# Antibody recognition of a Mycolicibacterium DUF4333 protein

The target was a DUF4333 domain-containing protein from an unclassified Mycolicibacterium.

Target sequence: MAGCTVSVGGRVGAPAEIAPDVPHVPRAGLEKSIKEDLSAKAGVELKSVTCDGLLKGTVGATQRCVATGADGVSYGITVRTKSVTGTHVKFDITVDDEPIK

Starting antibody Fv, numbered sequentially along each chain: VH: EVQLVESGGGLVQPGGSLRLSCAASGFTFEFFRMHWVRQSPGKGLEWVARINVDTGVKRYADSVKGRFTISADTSKNTAYLQMNSLRAEDTAIYYCSREASFFTPGDDYWGQGTLVTVSS VL: DIQMTQSPILLSASVGDRVTITCRASQDIRNFLAWYQQRTNGSPRLLIYSASLLQSGVPSRFSGSRSGTDFTLTISSLQPEDEADYYCQQSYSYPYTFGAGTKVEIK

Modelled complex:
């Protein structure tokens, strides 16, 4: 699995569809964690990561995001919740095979 | 240190088969896309096939579709190129290479190459 | 398929010279262009990726640039070890394609 294990804890945010005690990764934190992880793996600083929303703290839940490199090329990304320990949500990152053209 | 070592080349008759191997070391194999690229005096460098080791998604040049199969075995850190129905024009040095990343396209490590000769 | 037209085919120059190799794509490939060096009996070596970004470990005398669909590899001061074949490759669209190569010789 082409992923990095990034532990992002927290139940911060206000999405209407999430029960108050269900862990999740807020959109801004998700975007930051993905950007840091992919930049490290790529060996270059990414320009941006933008997600469609939060990531639910339910194993197997997914979220779609877009990562943009310094050269302006963008890839779609799927983030999948791998495990949840207390308030810490671990997720895998899969980059689409082809760039957004 | 990243290393890629090709093997399995040789002399084969037209219509024959060979399987090339690319043994990888020094990096997390499933994080990368692996390529086969061949080189011949008449056609220069020609991209042949690519596999995303994590997802298994494969791509082929039109000249080899239906005859060649790229694959990867993560337990052995090895990529393969199964070549069937070989033709004289498949004669070349075959390299495997590692694509650096999705965001830094370019093949940053290459093996030494393995020679495939298709001749009667 | 995207054709990559590389020129010149052969370039003979002296140590210290500025060397320029060009590559033209048959259609827009954005910055999906890499430059490779291949010395005699060697494997290709990545020099430049994304048209202009220098690969780690490559001397700073190498640079790449883009103007539309025209791409240029420049060696600012040719060294003896730069004698090699040079190739451009696009990775914008499958099948990925290479230029025919430029042989750089030292006079």
């Amino acid at each position: 699995m082409a992923g990095c294990t990034v532990s992002v804890g927290g139940r911060v945010g206000a999405p209407a569809e999430i029960a108050p005690d269900v862990p999740h990764v807020p959109r801004a934190g998700l975007e930051k964690s993905i950007k840091e992880d992919l930049s490290a793996k790529a060996g270059v600083e990414l320009k941006s990561v933008t997600c469609d929303g939060l990531l639910k703290g339910t194993v197997g839940a997914t979220q779609r995001c877009v990562a943009t490199g310094a050269d302006g090329v963008s890839y779609g990304i799927t983030v999948r919740t791998k495990s949840v320990t207390g308030t810490h949500v671990k997720f895998d990152i899969t980059v689409d095979d082809e760039p957004i053209k | 240190e990243v290393q890629l070592v090709e093997s399995g080349g040789g002399l084969v008759q037209p219509g024959g088969s060979l399987r090339l191997s690319c043994a990888a070391s020094g990096f997390t194999f499933e994080f990368f896309r692996m390529h086969w690229v061949r080189q011949s005096p008449g056609k220069g460098l020609e991209w042949v096939a690519r596999i995303n080791v994590d997802t298994g998604v494969k791509r082929y040049a039109d000249s080899v579709k239906g005859r060649f199969t790229i694959s990867a075995d993560t337990s052995k850190n090895t990529a393969y190129l199964q070549m069937n129905s070989l033709r004289a024009e498949d004669t070349a040095i075959y390299y495997c290479s590692r694509e650096a990343s999705f965001f830094t396209p370019g093949d940053d490590y290459w093996g030494q190459g393995t020679l495939v000769t298709v001749s009667s | 398929d995207i054709q990559m037209t590389q020129s010149p085919i052969l370039l003979s120059a002296s140590v210290g010279d500025r060397v320029t190799i060009t590559c033209r794509a048959s259609q827009d490939i954005r910055n999906f262009l890499a430059w490779y060096q291949q010395r005699t009996n060697g494997s290709p070596r990545l020099l430049i990726y994304s048209a202009s970004l220098l690969q780690s470990g490559v001397p700073s005398r190498f640079s790449g640039s883009r103007s539309g669909t025209d791409f240029t590899l420049t060696i600012s001061s040719l060294q003896p070890e730069d004698e090699a074949d040079y190739y451009c490759q696009q990775s914008y669209s499958y099948p990925y394609t290479f230029g025919a190569g430029t042989k750089v010789e030292i006079k």

All structures and effects described here were computed, not measured by experiment.

## Trial 1: heavy-chain R59H/F103L, light-chain Y92F/Y94L

With heavy-chain R59H/F103L and light-chain Y92F/Y94L, predicted engagement of the target waned sharply. Heavy-chain R59 had formed a salt bridge with target E98, which light-chain Y94 also contacted. Heavy-chain F103 had filled a hydrophobic patch, and light-chain Y92 had held target K101. The variant could not be placed reliably, leaving the cause unresolved, and the starting design remained the parent sequence.

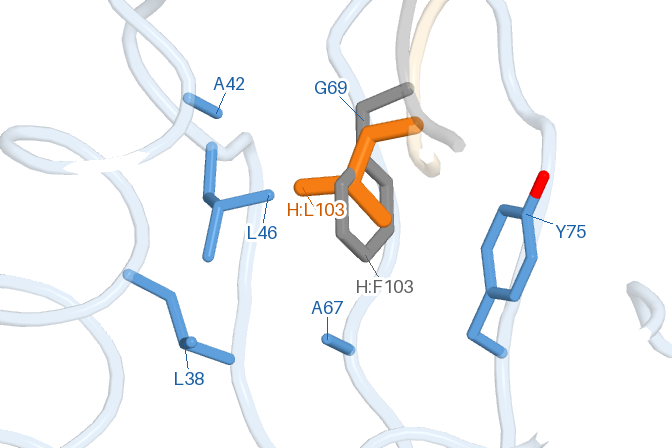
Heavy-chain F103L, with the old side chain gray, the new one orange, and target residues including L38, L46 and Y75 blue. Only one of the repeated predictions is pictured each time, with dashes for its possible hydrogen bonds; the text counts only contacts that most of the models share.

## Trial 2: light-chain F32I

Light-chain F32I was predicted to be roughly affinity-neutral and was not retained. In CDR-L1, phenylalanine had rested against target V73 and P99, whereas isoleucine reached only V73. A smaller hydrophobic group apparently sufficed.

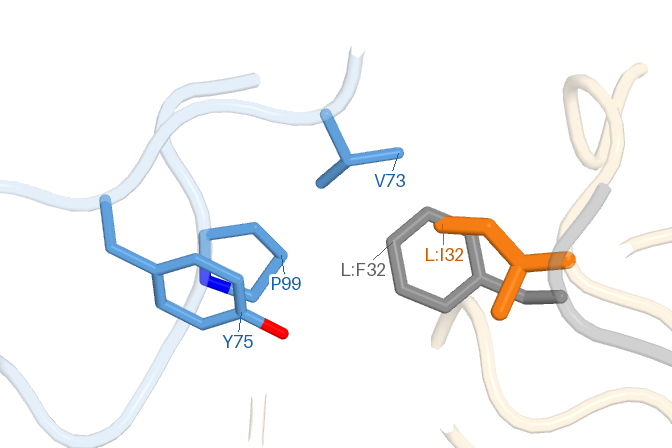
Light-chain F32I beside target V73, Y75 and P99.

## Trial 3: light-chain Y94S

The binder was changed by light-chain Y94S, and predicted binding was enhanced. This CDR-L3 position lost its contact with target E98, while light-chain Y96 gained a hydrogen bond to that residue. Removing the ring may have given the glutamate access to a better polar partner. The variant became the parent sequence.

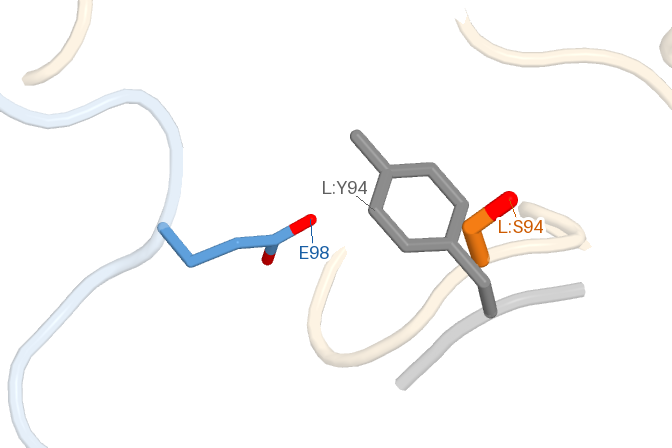
Light-chain Y94S beside target E98.

## Trial 4: heavy-chain F103L

Following heavy-chain F103L, the modelled complex was less stable, and the change was dropped. The CDR-H3 phenylalanine had lain against target L38, L46, A67 and Y75, while leucine met A42, V44 and L46. Heavy-chain F102 picked up target L38, but heavy-chain T104 lost target V44. In this arrangement of the loop, leucine probably filled the hydrophobic patch less well.

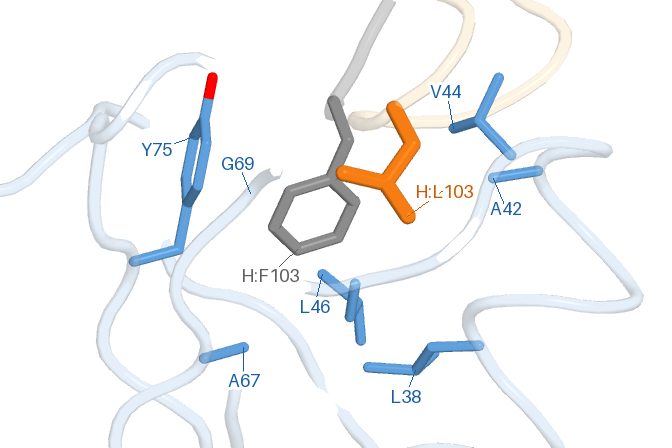
Heavy-chain F103L among target L38, A42, V44, L46, A67 and Y75.

## Trial 5: heavy-chain S101D, light-chain S93N/Y96E

Heavy-chain S101D with light-chain S93N/Y96E was computed to be highly unfavorable and was discarded. Heavy-chain S101 had contacted target A42, light-chain S93 had grazed target K101, and light-chain Y96 had hydrogen-bonded to target E98. No dependable structure emerged, but new carboxylates beside a nonpolar alanine and a like-charged glutamate were plausible liabilities.

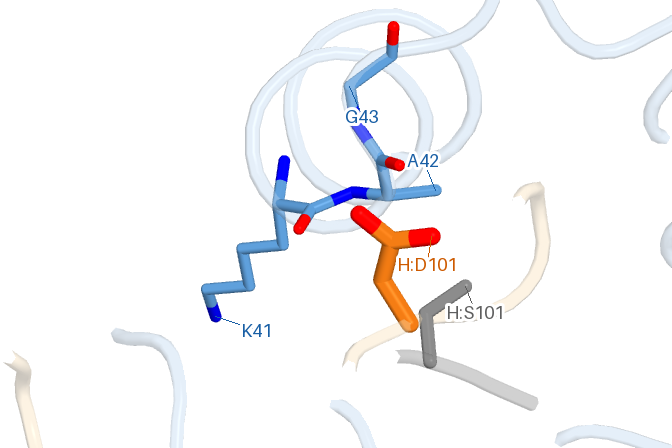
Heavy-chain S101D near target K41, A42 and G43, with the variant laid onto the earlier pose.

## Trial 6: heavy-chain R33Y/D54W/T104S, light-chain F32M

With heavy-chain R33Y/D54W/T104S and light-chain F32M, predicted engagement fell steeply, and the parent sequence stood. Heavy-chain R33 had bound target D97 through a salt bridge and a hydrogen bond to its backbone, and heavy-chain D54 had bonded to the backbone of target M1. The other replaced residues had made nonpolar contacts. Losing the arginine's charge may have mattered, although the variant's placement was too uncertain to tell.

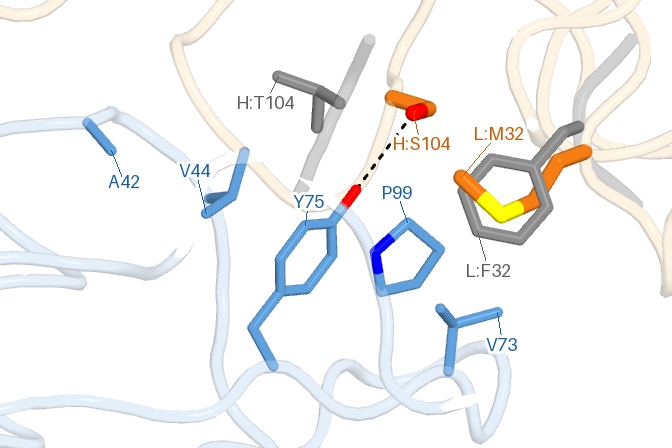
Light-chain F32M and heavy-chain T104S with target V44, V73 and P99.

## Trial 7: heavy-chain T104S

Heavy-chain T104S alone was approximately affinity-neutral in the prediction and was not kept. Without the methyl group, this CDR-H3 residue only brushed target V44. Heavy-chain R33 exchanged its salt bridge with target D97 for a hydrogen bond to target Y75, and heavy-chain F103 lost target L38. Close packing against V44 seemed dispensable.

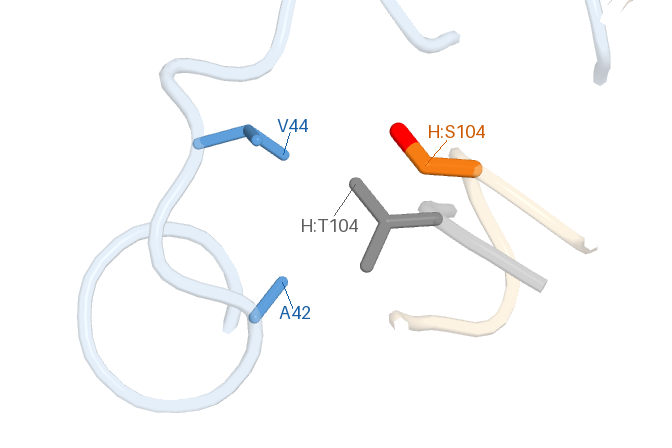
Heavy-chain T104S beside target A42 and V44.

## Trial 8: heavy-chain K58I/T104S, light-chain L53Y/S94Y

The binder received heavy-chain K58I/T104S and light-chain L53Y/S94Y, and enhanced binding was predicted. In CDR-L2, light-chain Y53 lay against target D71, where leucine had made no lasting contact. Heavy-chain S104 moved from target V44 to the edge of D71, and heavy-chain I58, like the lysine before it, had no steady partner.

As the antibody shifted, heavy-chain F31 gained target L38 and A42, and heavy-chain R33 again traded its salt bridge for a bond to target Y75. The restored light-chain Y94 skimmed target E98, which lost its bond to light-chain Y96. Broader aromatic packing may have outweighed the losses, though no single change could be credited. All four entered the parent sequence.

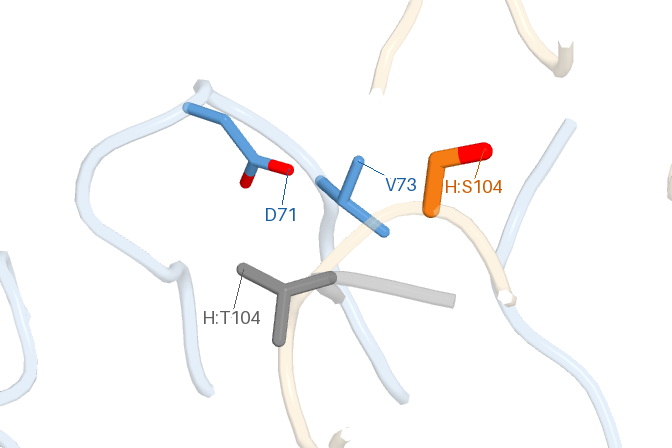
Heavy-chain T104S near target D71 and V73, with the old binder laid onto the new pose.

## Trial 9: heavy-chain F31Y/N52Y/F102Y/P105R

Following heavy-chain F31Y/N52Y/F102Y/P105R, the predicted complex was far less stable, and the set was rejected. Heavy-chain F31 had covered target L38, K41 and A42, and heavy-chain F102 had met target Y75 and V95. Heavy-chain N52 had hydrogen-bonded to target D97, while heavy-chain P105 had lacked a regular contact. Buried hydroxyls or crowding were possible causes, but there was no trustworthy structure to check.

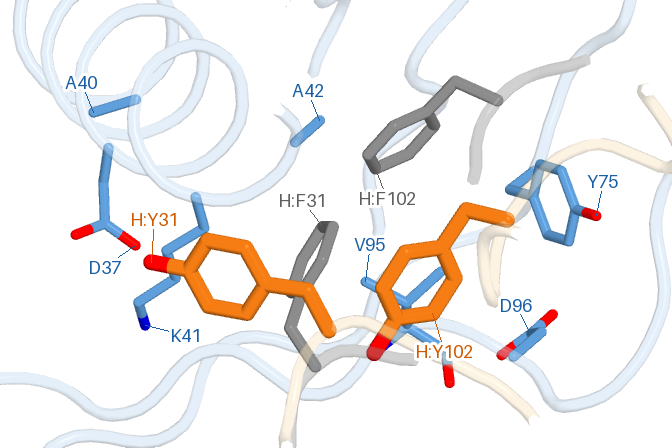
Heavy-chain F102Y and F31Y near target K41, A42, Y75 and V95, with the variant laid onto the earlier pose.

## Trial 10: heavy-chain F32L/F102T, light-chain Y92F/Y94G

Heavy-chain F32L/F102T with light-chain Y92F/Y94G was unfavorable for predicted binding and was set aside. The antibody shifted, and heavy-chain positions 31 and 32 both lost target A42, perhaps loosening the hold on that helix. Light-chain G94 lost a faint contact with target E98. Heavy-chain T102 still met target Y75 and V95, and light-chain F92 kept its packing and backbone hydrogen bond with target K101, neither of which required a hydroxyl.

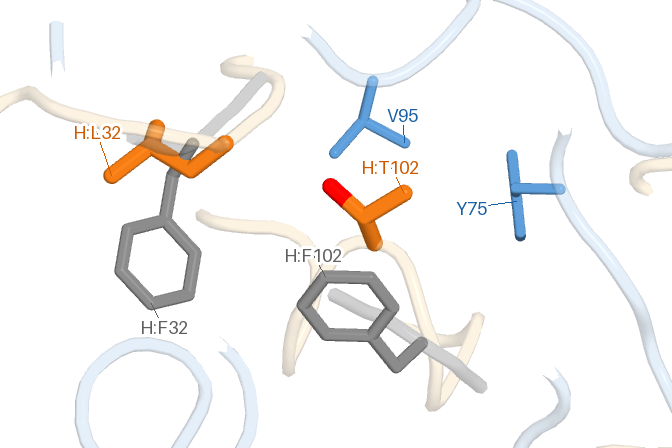
Heavy-chain F102T and F32L with target Y75 and V95, the old binder laid onto the new pose.

## Trial 11: heavy-chain R50V/N52G/V57Y, light-chain S50E

With heavy-chain R50V/N52G/V57Y and light-chain S50E, modelled engagement waned greatly, so the parent sequence was kept. Heavy-chain R50, N52 and V57 had surrounded target D97 with a salt bridge, a hydrogen bond and packing, while light-chain S50 had bonded to target D71. The variant docked differently, with heavy-chain Y57 on target E36 and A40, and light-chain E50 paired with target R11. It had probably lost its complementarity to both aspartates.

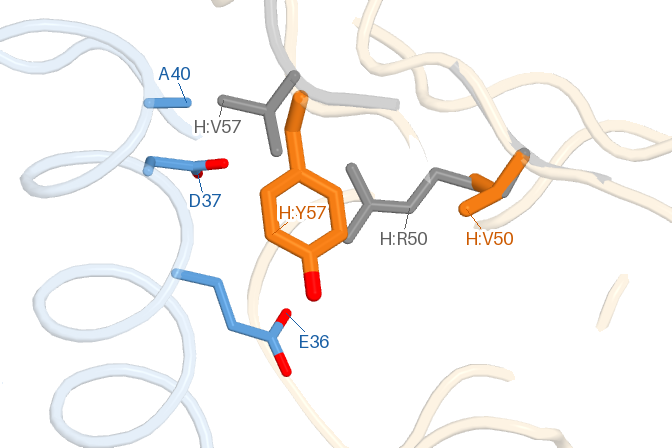
Heavy-chain V57Y and R50V with target E36, D37 and A40, the old binder laid onto the new pose.

## Trial 12: heavy-chain F32Y/F103L, light-chain Y94P

Heavy-chain F32Y/F103L with light-chain Y94P was predicted to be strongly affinity-reducing and was not adopted. Heavy-chain L103 settled against target L46 and Y75, whereas phenylalanine had only skimmed D71, V73 and Y75. Light-chain P94 left target E98, which gained a salt bridge from heavy-chain R50. However, heavy-chain Y32 lost target A42, and heavy-chain F31 lost both L38 and A42, again suggesting that the helix contacts mattered.

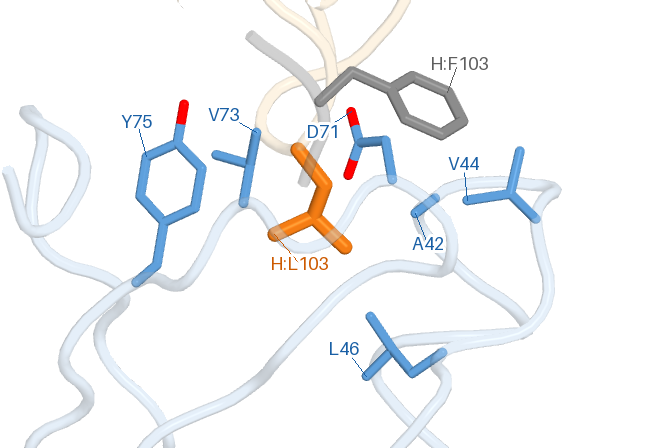
Heavy-chain F103L among target L46, D71, V73 and Y75.

## Trial 13: heavy-chain F31D/D54I/T55N/F102V

The binder was changed by heavy-chain F31D/D54I/T55N/F102V, and predicted binding was impaired. In a shifted pose, heavy-chain D31 merely grazed target A2, G3 and K41, probably a poor substitute for a ring against the helix. Heavy-chain I54 pressed closer to target T94 and heavy-chain V102 retained target Y75 and V95, but heavy-chain N52 lost its bond to target D97. The changes were dropped.

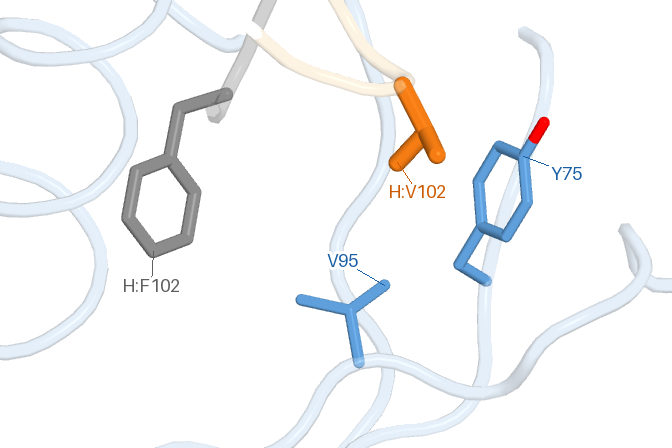
Heavy-chain F102V beside target Y75 and V95, with the old binder laid onto the new pose.

## Trial 14: heavy-chain T55N/S104T, light-chain Y53L

Following heavy-chain T55N/S104T and light-chain Y53L, the computed complex was much less stable, and the parent sequence stood. Heavy-chain position 55 stayed peripheral, heavy-chain T104 returned to target V44, and light-chain L53 scarcely reached target D71. The antibody shifted, with heavy-chain F31 losing target L38 and A42, and heavy-chain R33 losing target Y75. This reversal of the gains of trial 8 suggested that heavy-chain S104, light-chain Y53 or both had supported that orientation.

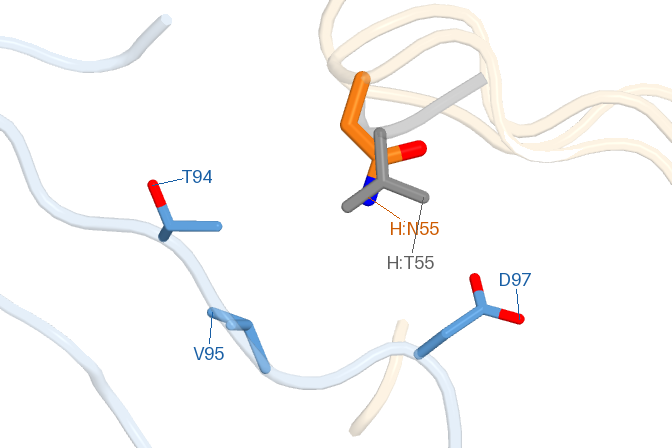
Heavy-chain T55N beside target T94, V95 and D97.

## Trial 15: heavy-chain A100I/F103L, light-chain S93D

Heavy-chain A100I/F103L with light-chain S93D was favorable for predicted binding and became the parent sequence. Replacing a loosely engaged phenylalanine, heavy-chain L103 fitted against target G69 and D71 and bonded through its backbone to target Y75. Heavy-chain D54 regained target M1. Neither heavy-chain I100 nor light-chain D93 held a steady contact, so contacts did not explain their roles. Since F103L alone had hurt earlier, its effect probably depended on the surrounding sequence.

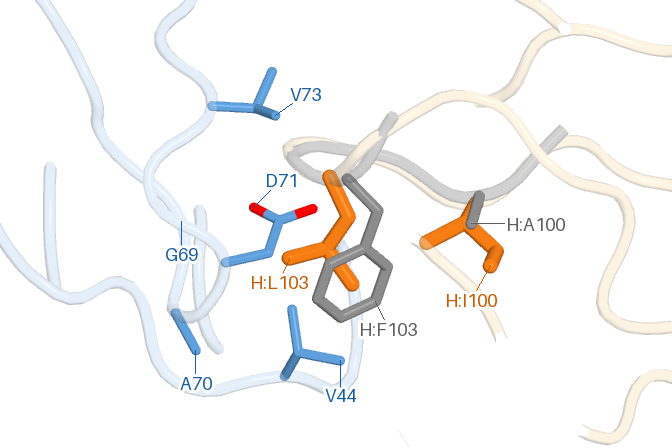
Heavy-chain F103L and A100I with target V44, G69, D71 and V73.

## Trial 16: heavy-chain F31L, light-chain S50I/Y53S/Y92Q

With heavy-chain F31L and light-chain S50I/Y53S/Y92Q, predicted engagement weakened severely, and the variant was rejected. The changes removed aromatic rings that had met the target helix, D71 and K101, along with the light-chain S50 hydroxyl beside target D71. Any of these losses could have contributed, as no reliable binding mode was found.

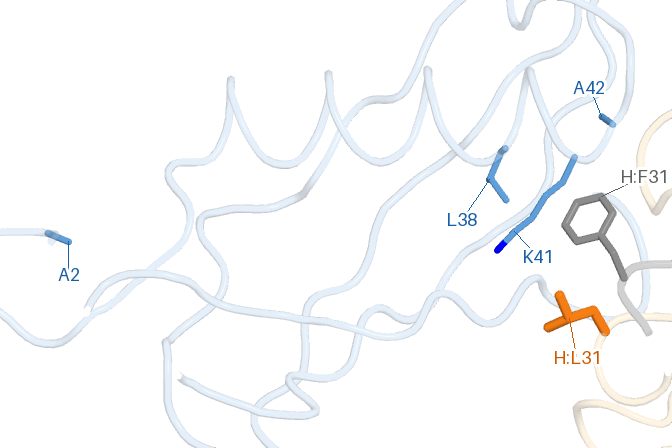
Heavy-chain F31L beside target A2, L38, K41 and A42.

## The resulting design and the target's preferences

The best design came from trial 15 and was predicted to bind far better than the start, with a moderately confident interface. It carried heavy-chain K58I/A100I/F103L/T104S and light-chain L53Y/S93D.

Final sequence: VH: EVQLVESGGGLVQPGGSLRLSCAASGFTFEFFRMHWVRQSPGKGLEWVARINVDTGVIRYADSVKGRFTISADTSKNTAYLQMNSLRAEDTAIYYCSREISFLSPGDDYWGQGTLVTVSS VL: DIQMTQSPILLSASVGDRVTITCRASQDIRNFLAWYQQRTNGSPRLLIYSASYLQSGVPSRFSGSRSGTDFTLTISSLQPEDEADYYCQQSYDYPYTFGAGTKVEIK

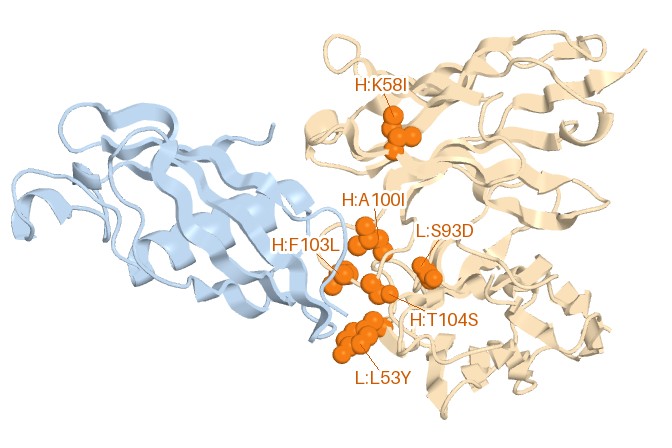
The final complex, with the target pale blue, the binder pale orange, and side chains that differ from the start as orange spheres.

The predictions favored a hydrophobic center. Heavy-chain F31 and F32 covered the target helix around A42, while heavy-chain F102 occupied the patch of target L38, L46, A67, Y75 and V95. With that patch filled, leucine suited heavy-chain position 103.

Around this center, they favored cationic or hydrogen-bonding partners for the target's acidic loops: heavy-chain R33, R50 and N52 for target D97, and heavy-chain R59 for target E98. Target D71 was best served by small polar residues at light-chain 50 and heavy-chain 104, flanked by light-chain Y49 and Y53. Light-chain F32 and Y92 supplied rings against the target's tail at P99 and K101.

The predictions disfavored variants that replaced the rings on the helix, removed the arginines, or put carboxylates beside target A42, D71 or E98. Because those changes came in groups, these cautions apply more firmly to the combinations than to any single residue.